Variants of a nanobody designed against a bacterial nucleotidyltransferase domain protein

The target was a bacterial polymerase beta nucleotidyltransferase domain-containing protein, possibly a single domain of it. The site spanned helices, a strand and adjoining loops, mixing hydrophobic and charged side chains.

Target sequence: MILRDKDKQVLTLLFSSINSPIEVIAYGSRVNNTAHEGSDLDLVIRTKNHEPISLSIYSNLVEKIRQSNIPFLVELRDWNTLPTSFHKQIEKNCTIIYSNIN

Starting binder, a 122-residue nanobody: QVQLQESGGGLVQPGGSLRLSCAASGFDFEYYTMSWVRQAPGEGREWVSYITLIYGLKYYARSVKGRFTIARDNVKNTLYLLMDSLKSDDTAVYYCARIGGTPFPGLQYRHWGQGTQVTVSS

Modelled complex:
Amino acid sequence: MILRDKDKQVLTLLFSSINSPIEVIAYGSRVNNTAHEGSDLDLVIRTKNHEPISLSIYSNLVEKIRQSNIPFLVELRDWNTLPTSFHKQIEKNCTIIYSNIN
Amino acid sequence: QVQLQESGGGLVQPGGSLRLSCAASGFDFEYYTMSWVRQAPGEGREWVSYITLIYGLKYYARSVKGRFTIARDNVKNTLYLLMDSLKSDDTAVYYCARIGGTPFPGLQYRHWGQGTQVTVSS
């Protein structure tokens, strides 16, 4: 996966502020070796209770990422709002970048 | 084939209003963040606004906040920009963009339309 350590540290800190059980999965060009340093970072959040994340959690993450020093777009999707076709493609080549679930 | 077609530009007086539209086809529109970007003559592209996919959160550049409104219609696969209180500084070509990556091979991670000209006479 192509991701600077500084950017991963920022994201980990942001996600660690969430007390509910989540995992965050990277996919797309940064995982499949087609990215460059300015490529978008594609992330999906997955909960273990099969419920979408709340508006307050989603909006806070989007705002904090937007205000960060990360120099590329971070696209944040919610697994539980995506169709099966997205799930199948993501599962073919993905990496867990954050998890607070055992 | 991904296509983005902007329309609704034109010549307006300062203080006037315009509504831009962008018809999208060739991808699952509702699952992508969409954006408006503009380019004034002799300048680089400037981000104007974007709208997220899940809850439709709307974000604006400081220069347009309070005057412009972004909206999306996921049934009609159409992105809108409602522009009020137009100023000469808003004169530019306005582009619709699909932003954010995709898990699907063969789709480019960004795609731009052809643009629509907005001219605010002063």

All structures and effects on binding were computed predictions, not measurements. Residues are numbered sequentially along each chain, not by an antibody scheme.

In the starting model, the binder's CDR1 loop met target E75, R77 and the region around F86. CDR2 covered the target helix bearing Y58, V62 and R66, and CDR3 reached target D40, L73, F86 and Q89. Each variant was made from, and compared with, the best design so far, termed the parent sequence.

1. The mutation I54→L altered a CDR2 residue that lay against target Y58, R77 and D78. It was predicted to impair binding, and the parent sequence was kept. The variant could not be placed reliably on the target. Because these side chains match in size and hydrophobicity, their branching may have mattered in this background.

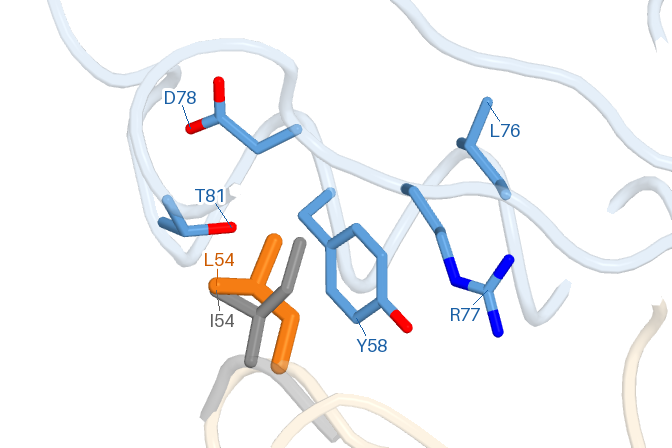
Binder I54→L beside target Y58, R77 and D78, with the old side chain in gray, the new one in orange and target residues in blue. In every panel, a dashed line is a polar contact in that particular model; a bond that most other predictions lack is treated as absent in the text.

2. In Y31→T/T52→M, the original Y31 had rested on target L82, P83 and F86 and made a backbone hydrogen bond to target R77, while T52 had touched target Y58. The pair was predicted to impair binding severely and was dropped. No dependable complex emerged. A lost aromatic surface or crowding by the longer methionine could each have been responsible.

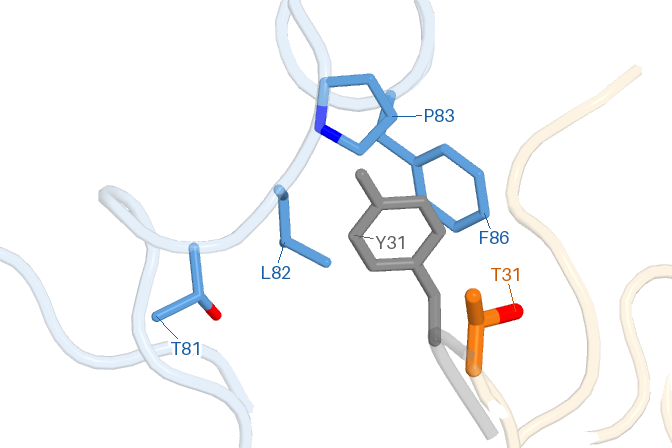
Binder Y31→T with target T81, L82, P83 and F86.

3. T33→N/Y109→T replaced a CDR1 threonine hydrogen-bonded to target E75 and a CDR3 tyrosine in contact with target D40. Predicted binding was greatly impaired, so the parent sequence stood. The new contacts were uncertain. Asparagine can also donate hydrogen bonds but has a different reach, which may have suited the glutamate poorly; its effect could not be separated from the loss of the tyrosine.

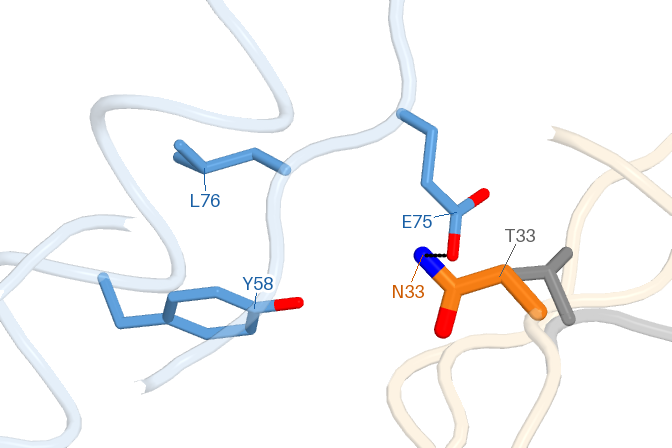
Binder T33→N near target Y58, E75 and L76.

4. Y31→W/Y32→M changed adjacent CDR1 tyrosines. Both had contacted target F86, and Y31 had also engaged target R77, L82 and P83. A large impairment of binding was predicted, and neither mutation was retained. The model gave no trustworthy arrangement. Tryptophan may have been too bulky, or methionine a poor substitute for a flat ring.

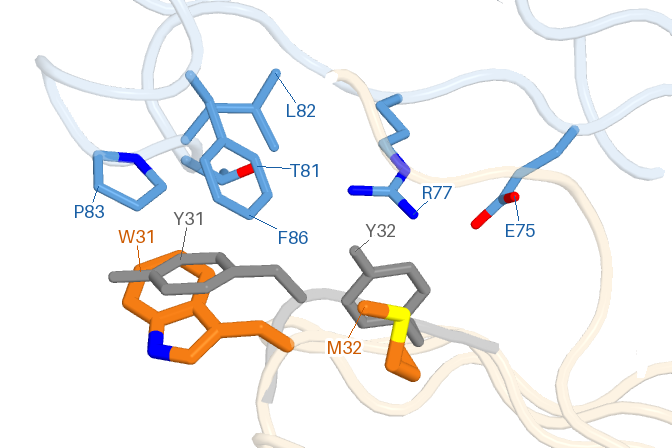
Binder Y31→W/Y32→M among target E75, R77, L82, P83 and F86.

5. Y32→N/I54→Y shrank the side chain facing target F86 and enlarged the one against target Y58, R77 and D78. The combination was predicted to impair binding strongly and was discarded. With the binder's placement unresolved, the loss could not be assigned to either mutation.

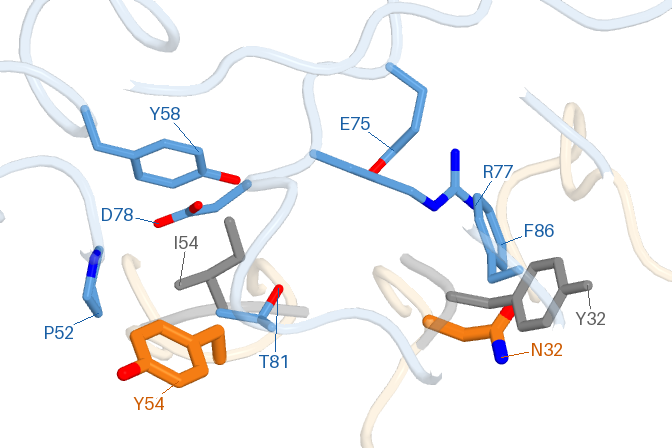
Binder Y32→N/I54→Y with target Y58, E75, R77, D78 and F86.

6. I99→G removed a CDR3 side chain that had leaned on target L73. This was predicted to improve binding, and the variant became the parent sequence. G99 only grazed target L73 and E75, but the binder shifted. Binder Y50 gained contact with target V62, binder F104 reached target P71, and binder Y55 added a hydrogen bond to the backbone of target L55. Meanwhile, binder Y32 left target F86, and binder G101 lost its backbone hydrogen bonds to target D42 and R77. The small size and backbone freedom of glycine probably let the loop settle into a better overall fit.

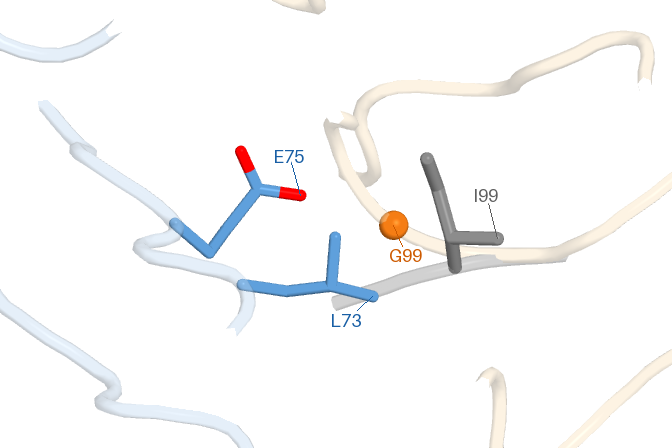
Binder I99→G next to target L73 and E75.

7. Y32→T altered a residue that now only brushed target E75 and R77. The mutation was predicted to impair binding sharply and was not kept. No reliable complex was obtained, and the slight original contacts did not explain so large an effect. The ring may have supported the binder's own loops.

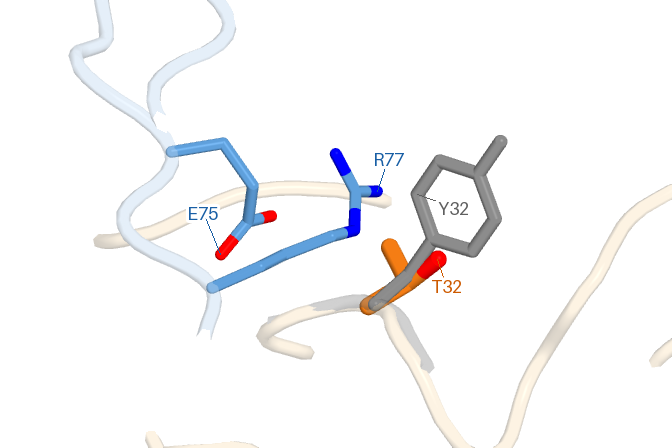
Binder Y32→T beside target E75 and R77.

8. L57→Q put an amide in place of a CDR2 leucine lying across target L55, Y58 and S59. Binding was predicted to be much impaired, and leucine stayed. Glutamine still touched target L55 and formed a hydrogen bond to target S59, but no longer covered target Y58. The polar bond apparently did not compensate for the lost hydrophobic contact with that ring.

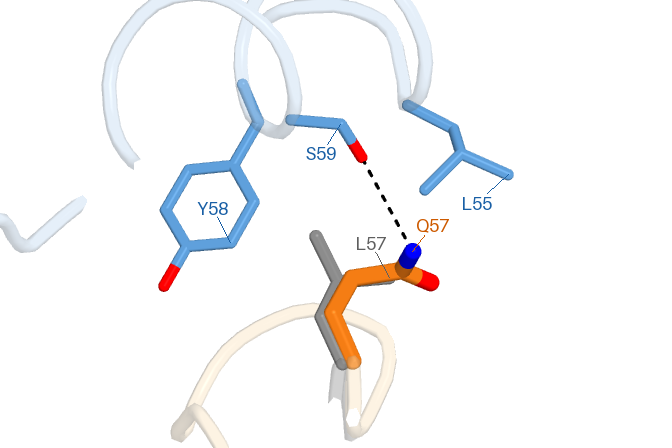
Binder L57→Q with target L55, Y58 and S59.

9. Y55→R replaced a tyrosine that had hydrogen-bonded to the backbone of target I53 and L55 while nestling against target S54, L55 and Y58. The prediction was a severe impairment of binding, leaving the parent sequence unchanged. The variant had no well-defined position on the target. A flexible, charged arginine probably could not reproduce a rigid ring tipped with a hydroxyl.

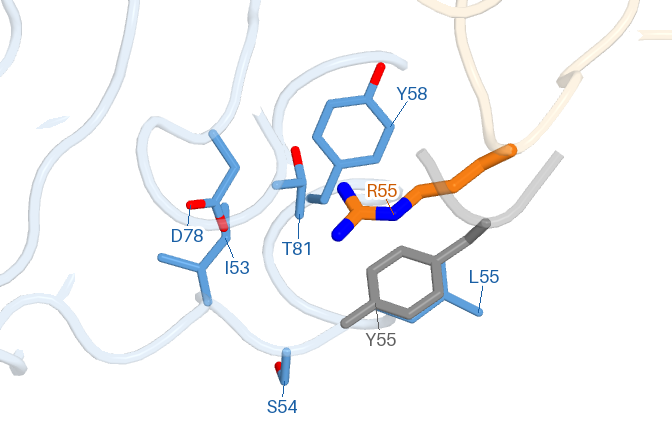
Binder Y55→R among target I53, S54, L55 and Y58.

10. T102→L changed a CDR3 threonine in marginal contact with target R66. It was predicted to impair binding markedly and was set aside. Leucine merely skimmed target L73; binder L53 gained contact with target E75, but binder L107 lost target F72. Exchanging a small polar side chain for a hydrophobic one may have disturbed the loop's conformation.

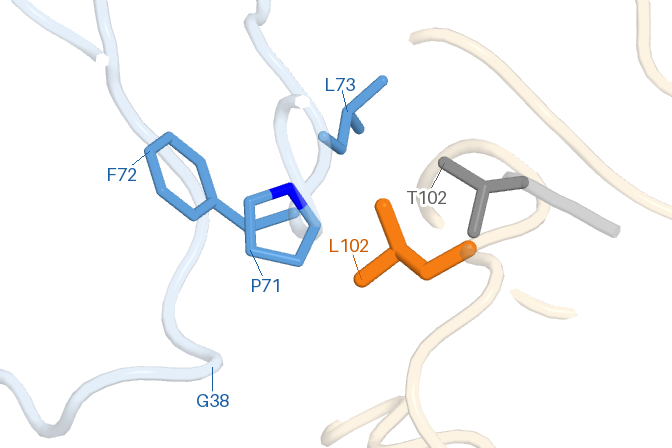
Binder T102→L near target G38, P71, F72 and L73, with the earlier binder superimposed on the new pose.

11. G100→A added a methyl group to a CDR3 residue at the edge of target L73. This was predicted to impair binding greatly, so glycine was retained. Alanine made the same faint contact, which offered no explanation. The loop may have needed backbone angles that only glycine adopts readily.

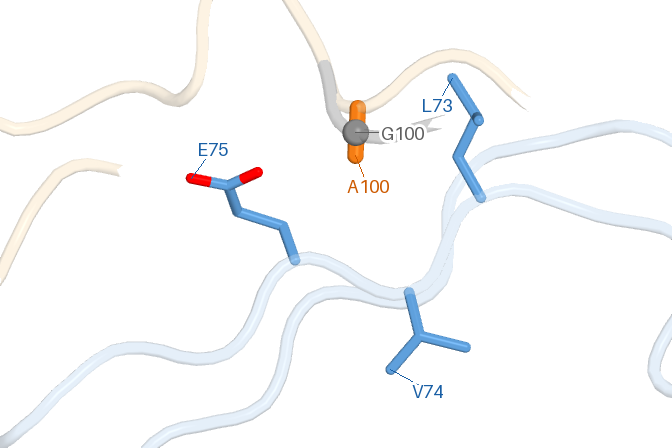
Binder G100→A beside target L73, V74 and E75.

12. Y55→T kept a hydroxyl but removed the ring from the residue that engaged target I53, S54, L55 and Y58. Predicted binding was heavily impaired, and the mutation was rejected. The complex could not be modelled with confidence. Threonine was probably too short to reach the target backbone and, like arginine, lacked the aromatic face.

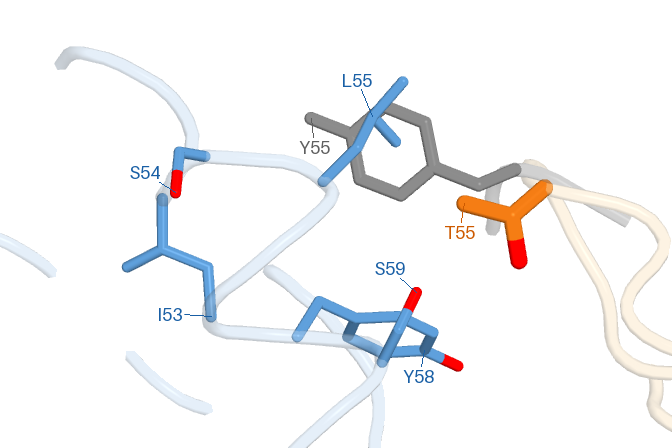
Binder Y55→T with target I53, S54, L55, Y58 and S59.

13. I54→L/F104→A combined a mutation at the contact with target Y58, R77 and D78 with removal of a ring resting on target P71. Together they were predicted to improve binding, and both entered the parent sequence. Binder L54 lay against target Y58 and T81, A104 had no persistent partner, and binder Y50 lost target V62. I54→L alone had been unfavorable in variant 1, but that preceded the shift in the binder's position. Leucine may have suited the new arrangement, alanine may have eased crowding in CDR3, or both.

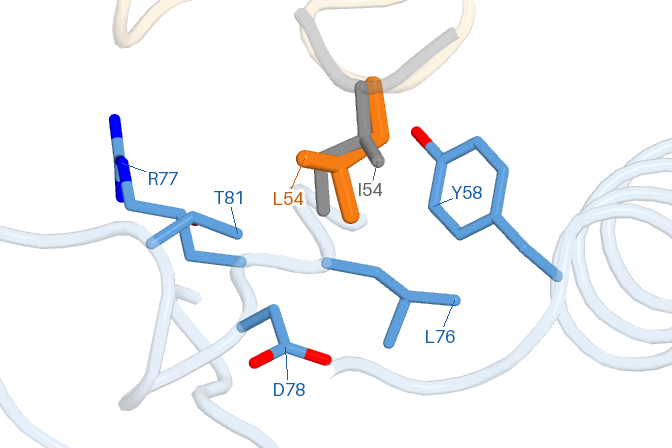
Binder I54→L alongside target Y58, R77, D78 and T81.

14. Y32→S truncated a tyrosine that by now sat against target R77. The mutation was predicted to impair binding severely and was not carried forward. New contacts could not be established. Every replacement of binder Y32, alone or paired, had removed the ring and fared poorly, suggesting a role for it in shaping the binder's loops as well as in any direct contact.

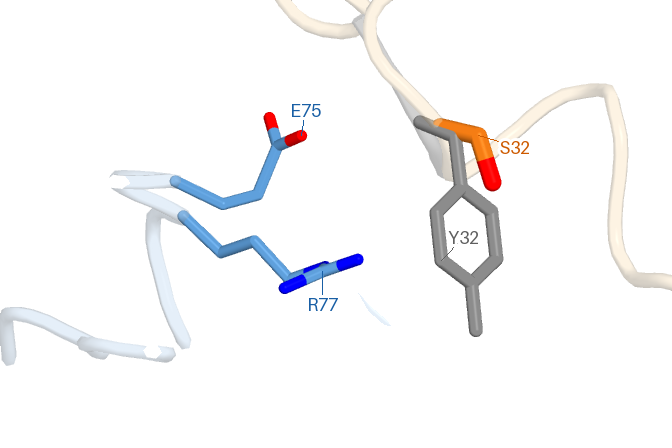
Binder Y32→S near target E75 and R77.

15. P103→N replaced a CDR3 proline that had no stable contact with the target. An improvement in binding was predicted, making this the parent sequence. The backbone of N103 hydrogen-bonded to the backbone of target R66 and S68, and the residue lay against target Q67. Binder T102 now touched target I65 and hydrogen-bonded to the backbone of target I70, while binder Y50 regained target V62. Proline restricts the chain and lacks an amide hydrogen, so its removal may have mattered as much as the asparagine side chain.

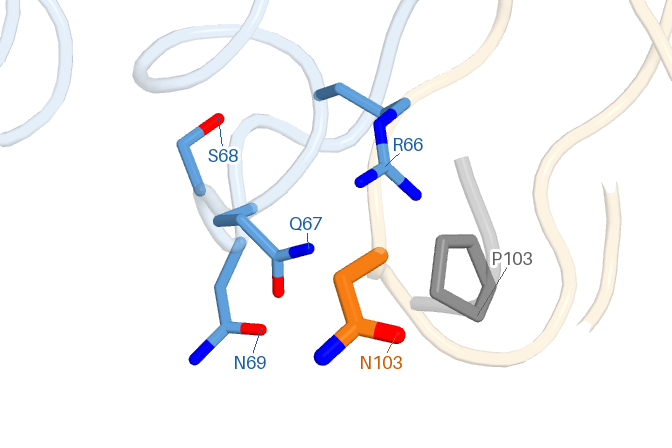
Binder P103→N with target R66, Q67, S68 and N69, the earlier binder being overlaid on the new pose.

16. T102→I/R110→K changed the threonine engaging target I65 and I70, along with an arginine that lightly touched target H36, G38, S39 and D40. The pair was predicted to impair binding strongly, and the parent sequence was kept. No credible placement resulted. Isoleucine lacks a hydroxyl to offer the target backbone, a plausible cause, although a contribution from lysine could not be excluded.

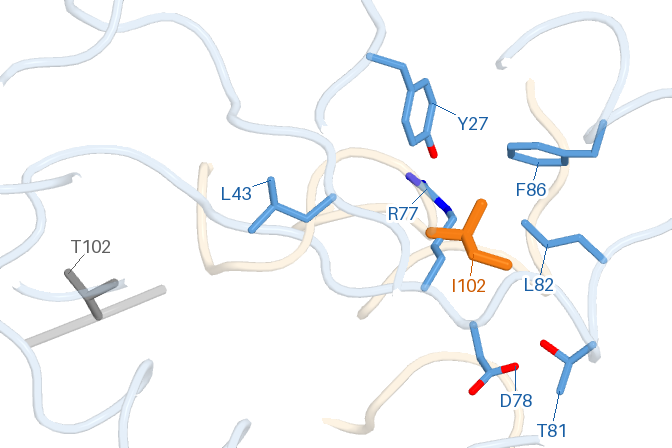
Binder T102→I, with the variant superimposed on the earlier design's pose and target Y27, L43, R77, D78 and F86 drawn.

17. L54→Y introduced a ring where leucine had met target Y58 and T81. Binding was predicted to be greatly impaired, so leucine remained. Tyrosine touched and hydrogen-bonded to target T81 and also bonded to the backbone of target D78, but lost target Y58. As in variant 8, added hydrogen bonds seemed a poor exchange for aliphatic contact with that ring.

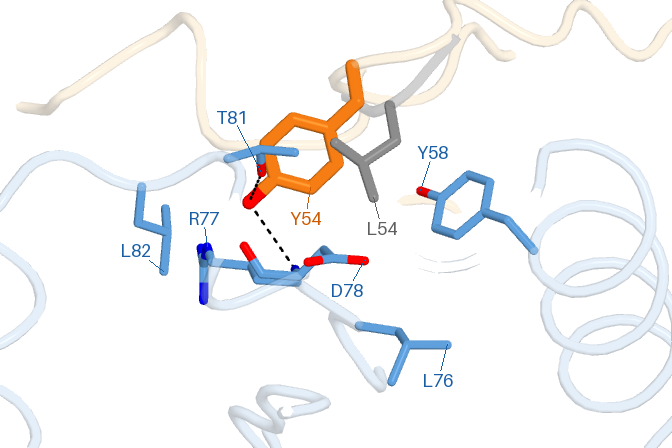
Binder L54→Y among target Y58, R77, D78 and T81.

18. T102→V swapped a hydroxyl for a methyl group on the residue that contacted target I65 and hydrogen-bonded to the backbone of target I70. It was predicted to impair binding sharply and was dropped. Valine made only glancing contact with target L73. Binder N103 lost its backbone bond to target R66, binder T52 lost target V62, and binder L53 lost target E75. Since valine closely matches threonine in shape, the hydroxyl was the likely requirement, consistent with the leucine and isoleucine variants.

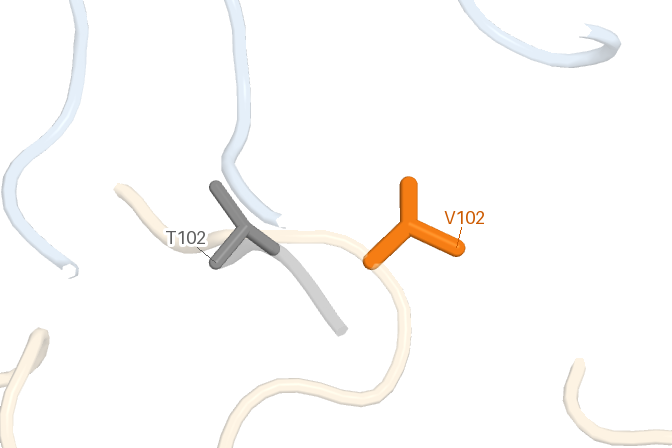
Binder T102→V, with the earlier binder overlaid on the new pose and no target residue near enough to be drawn.

The best design was variant 15, which carried I54→L/I99→G/P103→N/F104→A. Its interface was modelled with confidence, and the mutations together were predicted to improve binding greatly over the start.

Final sequence: QVQLQESGGGLVQPGGSLRLSCAASGFDFEYYTMSWVRQAPGEGREWVSYITLLYGLKYYARSVKGRFTIARDNVKNTLYLLMDSLKSDDTAVYYCARGGGTNAPGLQYRHWGQGTQVTVSS

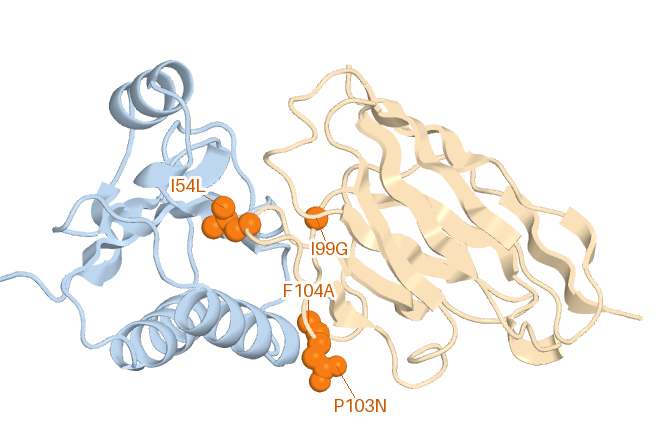
The whole final complex, with the target in pale blue, the binder in pale orange and side chains that differ from the start as orange spheres.

Overall, the predictions favored a binder that covered the target helix at Y58, V62 and R66 with a largely aromatic and aliphatic CDR2. Binder Y50, T52 and Y59 lined this helix, leucines at 54 and 57 met target Y58, and binder Y55 combined ring contact with a hydrogen bond to the backbone of target I53. In CDR1, the favored design kept Y31 against target L82, P83 and F86, and T33 bonded to target E75, although neither was mutated alone. In CDR3, the predictions favored glycines at 99 and 100, the T102 hydroxyl directed at the backbone of target I70, and N103 pairing its backbone with target R66 and S68. Binder A104, L107 and Y109 covered the target loop from N69 to L73.

The predictions argued against removing the rings of binder Y32 or Y55, enlarging binder G100, or placing a purely hydrophobic side chain at binder position 102. They also disfavored giving up hydrophobic contact with target Y58 in return for additional hydrogen bonds.